Mutating an antibody Fv against a polymerase/histidinol phosphatase N-terminal domain-containing protein

The target, from a marine sediment metagenome: MNKSMSMEECFRYDCSGKWFKGNLHLHTSRSDGRLNLAEASAYYVERGYDFISITDHRVPFIGAELDDKLPIMILDGIELDGKDYQGSRLHVVCIGGIDGISKDMTLMEALEKAGSQGSFLIWAHPHWHYTGFIPRALLALDYSVGFI

The starting Fv: VH: QVQLVQSGAEVKKPGASVKVSCKASGYTFTDSYISWVRQAPGQGIEWMGWIIPLVDWTNYAQKVQGRVTMTTDRSTSTAYMDLRSLRSDDTAVYYCARFPLLNPDYPDPSLRMVVWGQGTTVTVSS VL: DVVMTQSPLSLPVTLGQPASISCRSSQSDSKYYSYNNLNWFQQRPGQSPRRLIYKVSNRDSGVPDRFSGSGSGTDFTLKISRVEAEDVGFYYCMQDGDTKYTFGGGTKVEIK

A model of the two together, with the target as the first chain:
Amino acid sequence: MNKSMSMEECFRYDCSGKWFKGNLHLHTSRSDGRLNLAEASAYYVERGYDFISITDHRVPFIGAELDDKLPIMILDGIELDGKDYQGSRLHVVCIGGIDGISKDMTLMEALEKAGSQGSFLIWAHPHWHYTGFIPRALLALDYSVGFI
Amino acid sequence: QVQLVQSGAEVKKPGASVKVSCKASGYTFTDSYISWVRQAPGQGIEWMGWIIPLVDWTNYAQKVQGRVTMTTDRSTSTAYMDLRSLRSDDTAVYYCARFPLLNPDYPDPSLRMVVWGQGTTVTVSS
Amino acid sequence: DVVMTQSPLSLPVTLGQPASISCRSSQSDSKYYSYNNLNWFQQRPGQSPRRLIYKVSNRDSGVPDRFSGSGSGTDFTLKISRVEAEDVGFYYCMQDGDTKYTFGGGTKVEIK
């Protein structure tokens, strides 16, 4: 096994590039959100967002499957929930790398499949439960606006 | 009261164009979107497209793609549907509708309801 | 493109008796998407359509409780527990997709 970078090293920002505004924790009417995909997209475009990720509960969003394109960048995503190996309830947002994840999988099966595809994982509601799957550096992302 | 009032009936010849107006009142015009449907005599409802006034985004049904243009005028809270190159099978009643958000958590019940215009009869005959 | 298929196309009923209308979605690869945005509309003769049911089973404000919706996956049902004279007309299912609406072909309900 090659040694990986430390968690802190993996999540340091490179501030020399161009900045983009995004929302990585967003629910639509595919699950429990108020707005359908087009409405949610319009809401964030009007507010100056450059990209969003559709992370509905147990419903994977795969942009390649969308019949019509919307004029905003939309990242593949899903919000998973379930019990960890110790029976604790937790929620994990997965950005990208979610091919083949289905609503019938257990949390751990889905996380293993997402991890094998290089998914970017965000621990939702960390103040409720701790899990070793979510790097602490992810807490620097503004995903707290997506708390449920 | 949320209300949509449409322009009056039109009689057109094949090849002409028609522009139907839909004036909205009783809500903030940019807070939702306007959908257009039509219903040919004795037929079901056919969706034609929608427009989101907030961002001027449109999406059209494939059957009318290339012949339809949907616009809004925010200053008058009015939506327009322009259908070109009319054919006899475009004869129908055309409706605008304000469709509510798919998740009806709005506190005001009237904002959660689908509100329809009264319909505009367009007859295309030679 | 999604196709919504309703049955029956015509439904003659007796006043006071139940009625049931089916709607099926053609969306065969639904393992990634929920179909919970299925709606039911009523159109009485000479009137604009009116939504009865949203998100499969929720009645709109002012809709009598004799109307109910159910279903999952690709199969959905509208039921009228006791048909009244005012229930005559056409009934349409409609899927509110991510960017498009798709109406079913309609079911005519008429009193025998």
């Amino acid at each position: 096994m090659n040694k990986s970078m430390s968690m802190e090293e993996c999540f340091r920002y490179d501030c020399s590039g161009k900045w983009f505004k995004g929302n990585l924790h967003l629910h639509t009417s595919r699950s429990d959100g108020r707005l359908n995909l087009a409405e949610a997209s319009a809401y964030y475009v009007e507010r100056g967002y450059d990209f969003i990720s559709i992370t509905d509960h147990r419903v994977p969003f795969i942009g390649a499957e969308l019949d019509d394109k919307l004029p905003i960048m939309i990242l593949d995503g899903i919000e998973l929930d379930g019990k960890d190996y110790q029976g604790s309830r937790l929620h994990v947002v997965c950005i990208g790398g979610i091919d083949g994840i289905s609503k019938d999988m257990t949390l751990m099966e889905a996380l293993e499949k997402a991890g094998s595809q290089g998914s970017f994982l965000i621990w939702a509601h960390p103040h409720w439960h701790y899990t070793g799957f979510i790097p602490r550096a992810l807490l620097a992302l503004d995903y707290s606006v997506g708390f449920i | 009261q949320v209300q949509l009032v449409q322009s009056g009936a039109e009689v057109k010849k094949p090849g002409a164009s028609v522009k139907v107006s839909c004036k909205a009142s009783g809500y903030t015009f940019t807070d939702s979107y306007i959908s257009w449907v039509r219903q040919a005599p004795g037929q079901g409802i056919e969706w034609m497209g929608w427009i989101i006034p907030l961002v001027d985004w449109t999406n059209y049904a494939q059957k009318v793609q290339g012949r339809v243009t949907m616009t809004t005028d925010r200053s008058t809270s009015t939506a327009y549907m322009d259908l070109r190159s009319l054919r006899s099978d475009d004869t129908a009643v055309y409706y605008c509708a304000r469709f509510p958000l798919l998740n009806p958590d709005y506190p005001d019940p009237s904002l959660r309801m689908v509100v329809w215009g009264q319909g505009t009869t367009v007859t295309v005959s030679s | 493109d999604v196709v919504m298929t309703q049955s029956p196309l015509s439904l003659p009923v007796t006043l006071g008796q139940p009625a049931s209308i089916s709607c099926r979605s053609s969306q065969s690869d639904s393992k990634y998407y929920s179909y919970n945005n299925l709606n039911w509309f009523q159109q009485r003769p000479g009137q604009s359509p009116r939504r009865l049911i949203y998100k499969v089973s929720n009645r709109d404000s002012g809709v009598p409780d004799r109307f109910s919706g159910s279903g999952s996956g690709t199969d959905f049902t509208l039921k009228i527990s006791r048909v009244e004279a005012e229930d005559v007309g056409f009934y349409y299912c409609m899927q509110d997709g991510d960017t498009k609406y798709t109406f079913g072909g309609g079911t005519k309900v008429e009193i025998k």

The Fv began over a helical stretch of the target that included A38, E39, A42 and E46, flanked by loops bearing R30, R34 and D68. Numbering is sequential along each chain, and residues without a heavy-chain or light-chain label belong to the target. All structures and mutational effects were computed predictions, not measurements. Each mutant was made from, and compared with, the best design so far, called the baseline.

The first mutation, heavy-chain D105->R, replaced an aspartate that formed a salt bridge with R34. Computed binding went down. The mutant could not be placed reliably, but repulsion between the two arginines was a plausible cause.

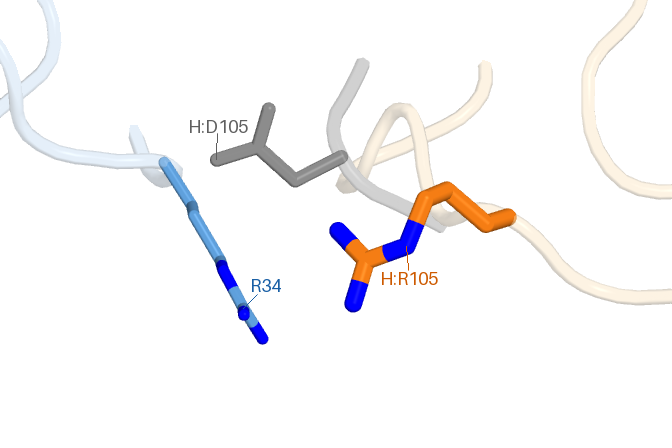
Heavy-chain D105->R is overlaid on the earlier pose near R34, with the old side chain gray, the new one orange and target residues blue. Only one of the repeated predictions is pictured each time, with dashes for its possible hydrogen bonds; the text goes by what most predictions agree on, which may be fewer bonds.

Heavy-chain I52->V was paired with light-chain Y32->F. The isoleucine had rested against A38 and A42, and the tyrosine against P60. The pair was predicted to impair binding. The pose was uncertain, and the cost of the missing carbon could not be separated from that of the missing hydroxyl.

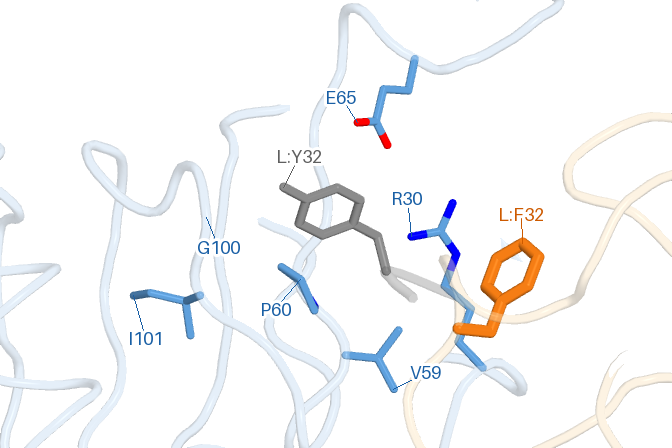
Light-chain Y32->F is overlaid on the earlier pose near R30, V59, P60 and E65.

Next came heavy-chain L102->V, at a leucine that grazed E39, with light-chain Y32->L, again at the P60 contact. The calculation disfavored this mutant and gave no dependable geometry to explain why.

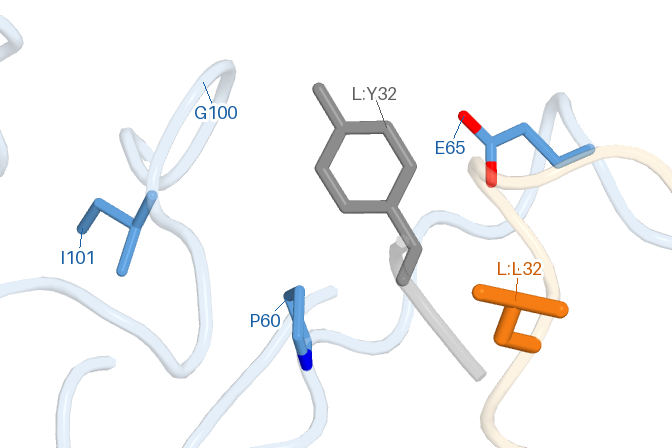
Light-chain Y32->L is overlaid on the earlier pose near P60 and E65.

Light-chain G97->Y put a large ring on a glycine that had just brushed N36. It was predicted to destabilize the complex severely. No clear pose emerged; the loop may have needed glycine's small size or backbone freedom.

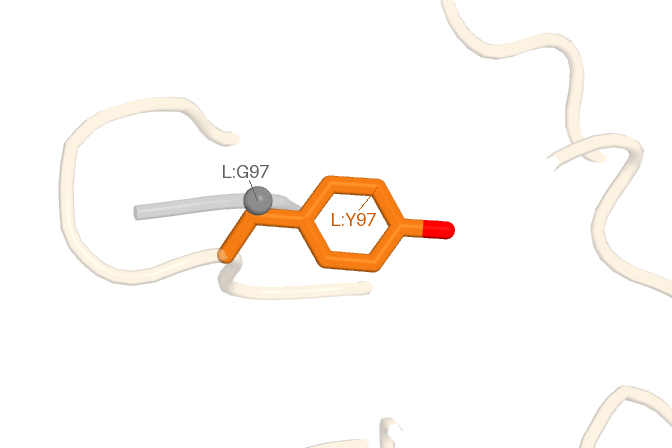
Light-chain G97->Y is shown with no target residue close enough to draw.

Light-chain Y32->N changed the tyrosine lying against P60, this time alone. Computed binding stayed about level, and the baseline was kept. The asparagine only skimmed V59, and heavy-chain N59 lost its hydrogen bond to D68. The ring therefore seemed dispensable in this pose, casting some suspicion on the heavy-chain mutations in the two earlier pairs.

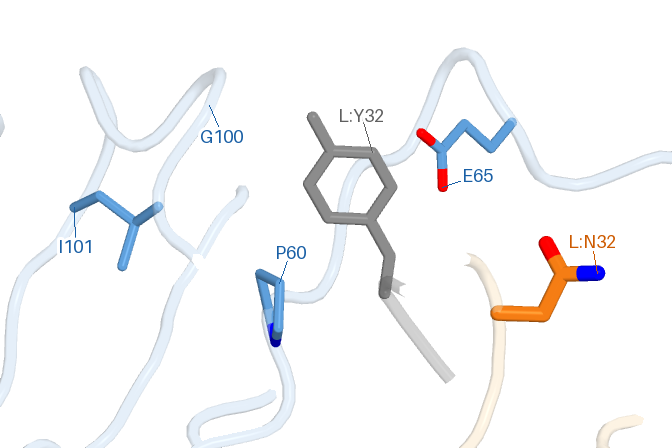
Light-chain Y32->N is shown with P60, E65, G100 and I101.

Heavy-chain W57->V shrank a tryptophan that covered S41, A42, V45 and P71. The change was predicted to impair binding. Its new contacts could not be assigned, but valine was probably too small to span both helix and loop.

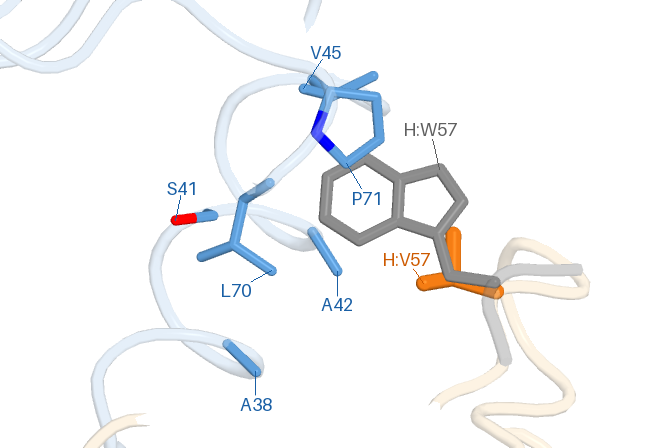
Heavy-chain W57->V is overlaid on the earlier pose near S41, A42, V45 and P71.

Light-chain Y32->I and N37->I replaced, respectively, the ring against P60 and an amide hydrogen-bonded to S29. Computed binding fell, leaving no trustworthy pose. An isoleucine side chain cannot make that hydrogen bond, which may have contributed.

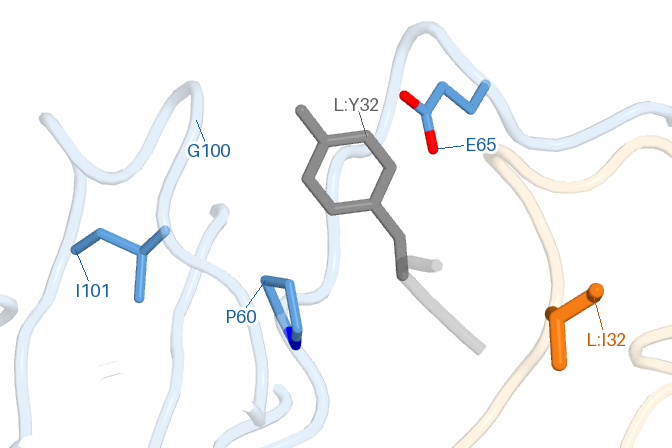
Light-chain Y32->I is overlaid on the earlier pose near P60 and E65.

Heavy-chain Y33->R came with light-chain K100->T. The tyrosine had hydrogen-bonded to E39, and the lysine had formed a salt bridge with D68. The calculation showed no real preference, so neither was retained. Arginine made a salt bridge with E39, while threonine scarcely reached D68 and light-chain D98 lost its backbone hydrogen bond to A38. The gain and losses may have cancelled.

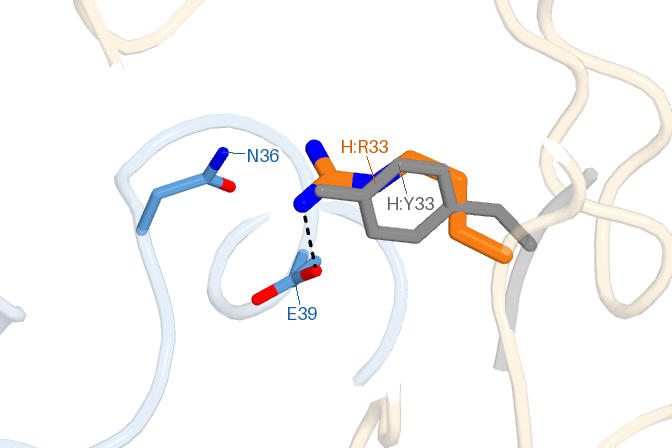
Heavy-chain Y33->R is shown with N36 and E39.

Heavy-chain L102->E put an acid in place of the leucine that grazed E39. It was predicted to stabilize the complex greatly and became the baseline. The glutamate formed a salt bridge with R34, lay against L35 and made a backbone hydrogen bond to E39. Heavy-chain N103 gained a hydrogen bond to R47, while heavy-chain W57 traded A42 and V45 for A38 and the K69 backbone, and heavy-chain N59 lost its bond to D68. A carboxylate near R34 probably anchored the loop in a way leucine could not.

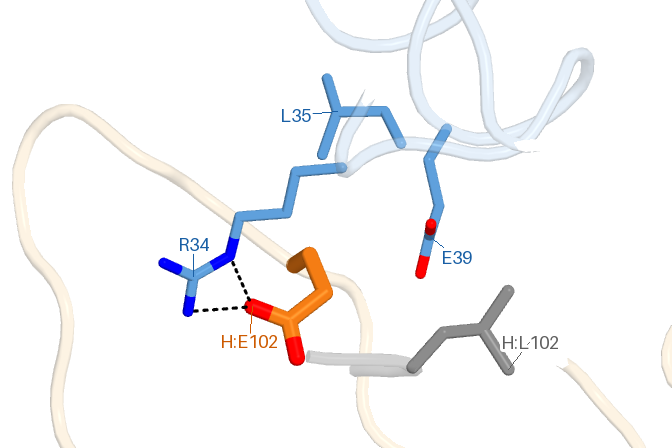
Heavy-chain L102->E is shown with R34, L35 and E39, the old binder overlaid on the new pose.

Heavy-chain W57->M was then combined with light-chain D98->T. The tryptophan had contacted A38, S41 and K69 through P71; the aspartate had a salt bridge with R30 and contacts with L37 and A38. Computed binding dropped sharply, and the pose was unresolved. Losing the broad ring, the charge pair or both could have been responsible.

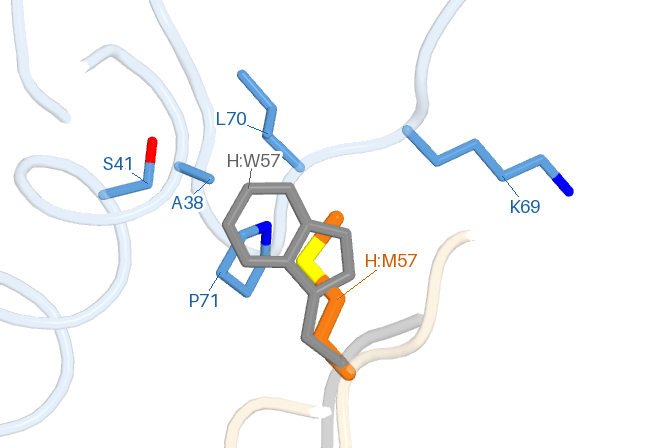
Heavy-chain W57->M is shown with A38, S41, K69, L70 and P71.

Heavy-chain N103->L and light-chain D98->Y replaced the polar partners of R47 and R30. The calculation strongly disfavored the pair and offered no reliable placement. Both mutants lacking this aspartate had now fared badly, suggesting that its salt bridge mattered, though neither isolated it.

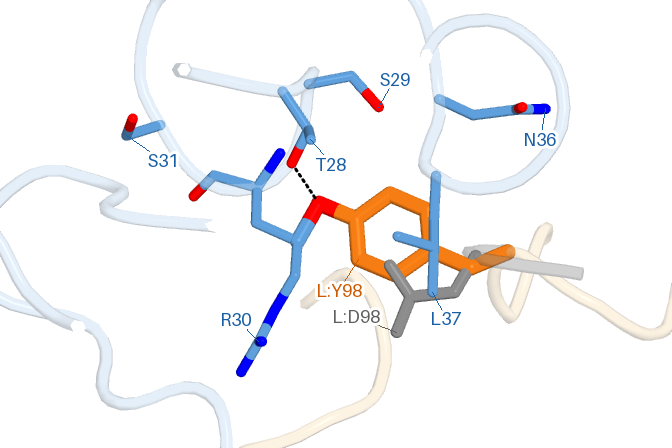
Light-chain D98->Y is shown with S29, R30, N36 and L37.

Heavy-chain N59->S and N103->F changed two asparagines, the first in marginal contact with D68 and the second hydrogen-bonded to R47. Computed binding went up, and both joined the baseline. Serine hydrogen-bonded to D68, and phenylalanine settled against L35, E39, A42 and Y43. Heavy-chain P104 and D105 gave up their contacts with Y43, while heavy-chain Y33 gained a hydrogen bond to E39 and light-chain S34 one to the R30 backbone. The ring plausibly suited this largely nonpolar patch, but its share could not be separated from the serine's.

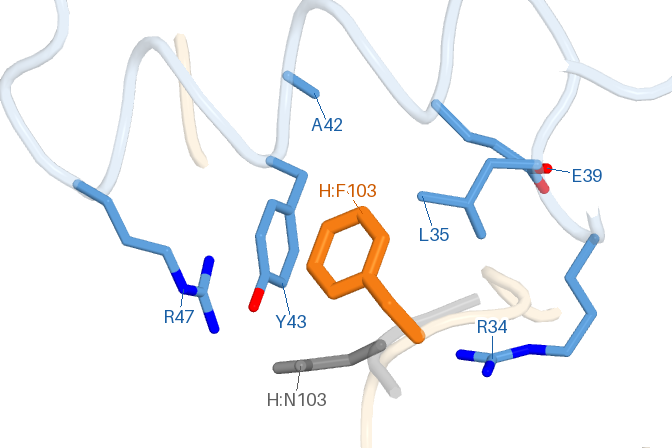
Heavy-chain N103->F is shown with L35, E39, A42, Y43 and R47.

Heavy-chain P104->G replaced a proline with no persistent target contact, and light-chain D96->Q an aspartate hydrogen-bonded to N36. Computed binding was essentially unchanged, and the baseline stood. Neither new residue held on to the target, and light-chain hydrogen bonds to S29 and K103 also disappeared, so these bonds may have contributed little.

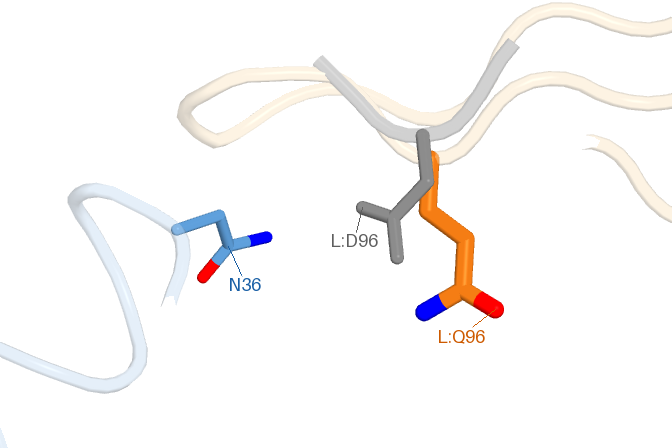
Light-chain D96->Q is shown with N36.

Heavy-chain S59->R and light-chain Y32->W enlarged two side chains. The serine had bonded to D68, while the tyrosine touched S29 and R30 and made a backbone hydrogen bond to K103. Together they were predicted to impair binding severely. Arginine formed a salt bridge with D67, and tryptophan spread over R58, V59, P60, S102 and K103. However, light-chain D29 and Y33 lost their backbone hydrogen bonds to K103 and R30, respectively. The new contacts may have come at the cost of unseating that loop.

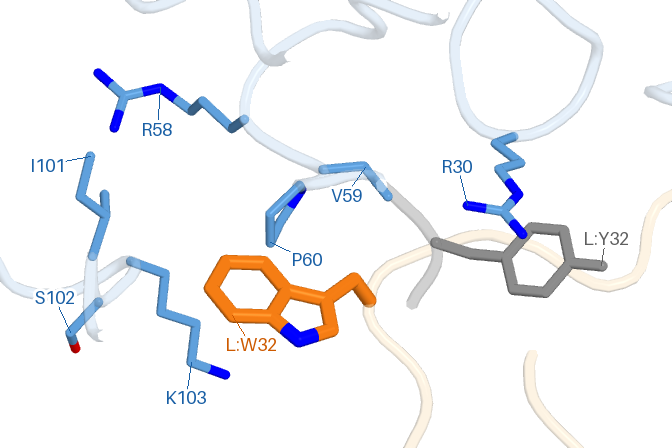
Light-chain Y32->W is shown with R30, R58, V59, P60 and K103.

Heavy-chain Y33->H altered the ring that leaned on and hydrogen-bonded to E39. Computed binding declined. Histidine kept both interactions, but heavy-chain E102 lost its L35 contact and backbone bond to E39, and heavy-chain W57 left S41. The cost seemed to lie in these neighboring changes.

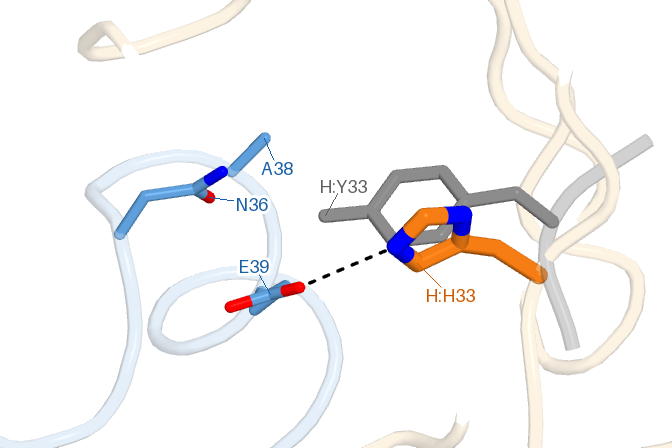
Heavy-chain Y33->H is shown with N36, A38 and E39.

Heavy-chain E102->I replaced the glutamate, which by then lay against R34, L35 and E39 and kept its backbone hydrogen bond, though not its salt bridge. The mutation was predicted to destabilize the complex. Isoleucine touched Y43 instead, and light-chain K100 lost a salt bridge with D67. As with leucine, a nonpolar side chain appeared less suited to a place beside R34.

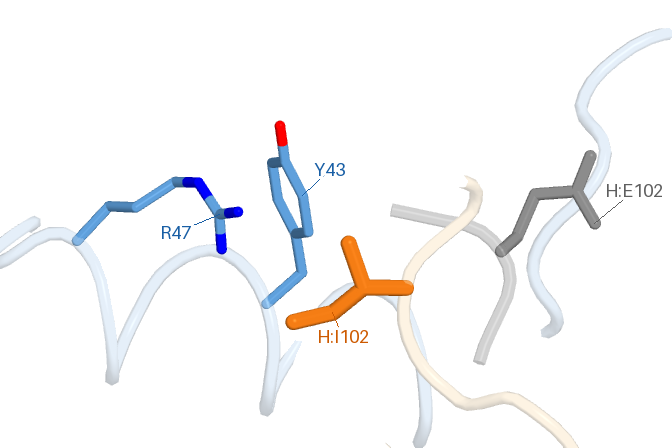
Heavy-chain E102->I is shown with Y43 and R47, the old binder overlaid on the new pose.

Heavy-chain S59->N restored asparagine at the D68 contact, while light-chain D29->L replaced a residue with a backbone hydrogen bond to K103. The calculation heavily disfavored the combination, and no credible pose remained. Earlier baselines had accommodated the asparagine, hinting that the leucine contributed, but the two were not tested separately.

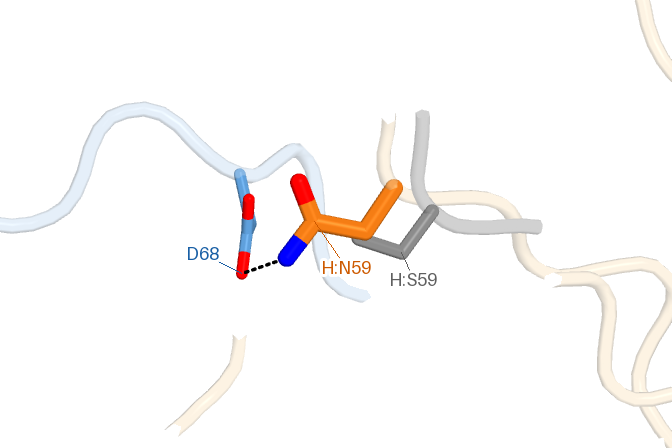
Heavy-chain S59->N is shown with D68.

The best design carried heavy-chain L102->E, N59->S and N103->F, with the light chain unchanged. Its computed binding was far above that of the start, and its interface was predicted with moderate confidence.

Its sequence: VH: QVQLVQSGAEVKKPGASVKVSCKASGYTFTDSYISWVRQAPGQGIEWMGWIIPLVDWTSYAQKVQGRVTMTTDRSTSTAYMDLRSLRSDDTAVYYCARFPLEFPDYPDPSLRMVVWGQGTTVTVSS VL: DVVMTQSPLSLPVTLGQPASISCRSSQSDSKYYSYNNLNWFQQRPGQSPRRLIYKVSNRDSGVPDRFSGSGSGTDFTLKISRVEAEDVGFYYCMQDGDTKYTFGGGTKVEIK

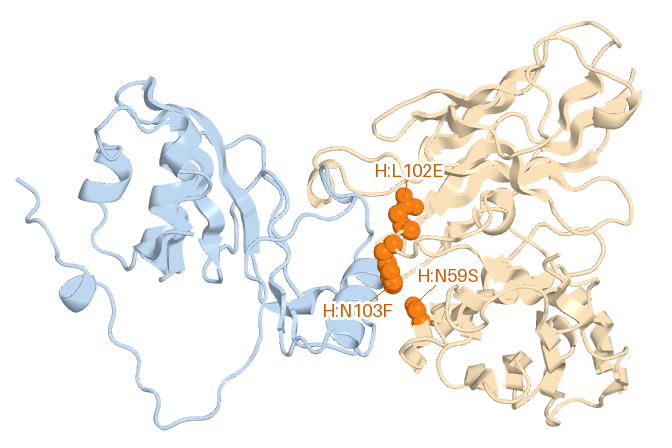
The final complex is shown with the target pale blue, the binder pale orange and the side chains that differ from the start as orange spheres.

Overall, the predictions most clearly favored glutamate at heavy-chain 102, beside R34 and L35. Single mutations also supported tryptophan at heavy-chain 57, spanning the helix and P71, and tyrosine at heavy-chain 33 against E39. Phenylalanine at heavy-chain 103, on the L35, A42 and Y43 patch, was favored jointly with a small hydrogen-bonding serine at heavy-chain 59 facing D68. The calculation also preferred glycine at light-chain 97 and, on paired evidence only, aspartate at light-chain 98 opposite R30.

The predictions argued against arginine at heavy-chain 105 near R34, aliphatic side chains at heavy-chain 102, a smaller residue at heavy-chain 57 and a bulky ring at light-chain 97. No mutant involving light-chain 32 improved computed binding, and extra side-chain contacts were not favored when backbone hydrogen bonds were lost along the way.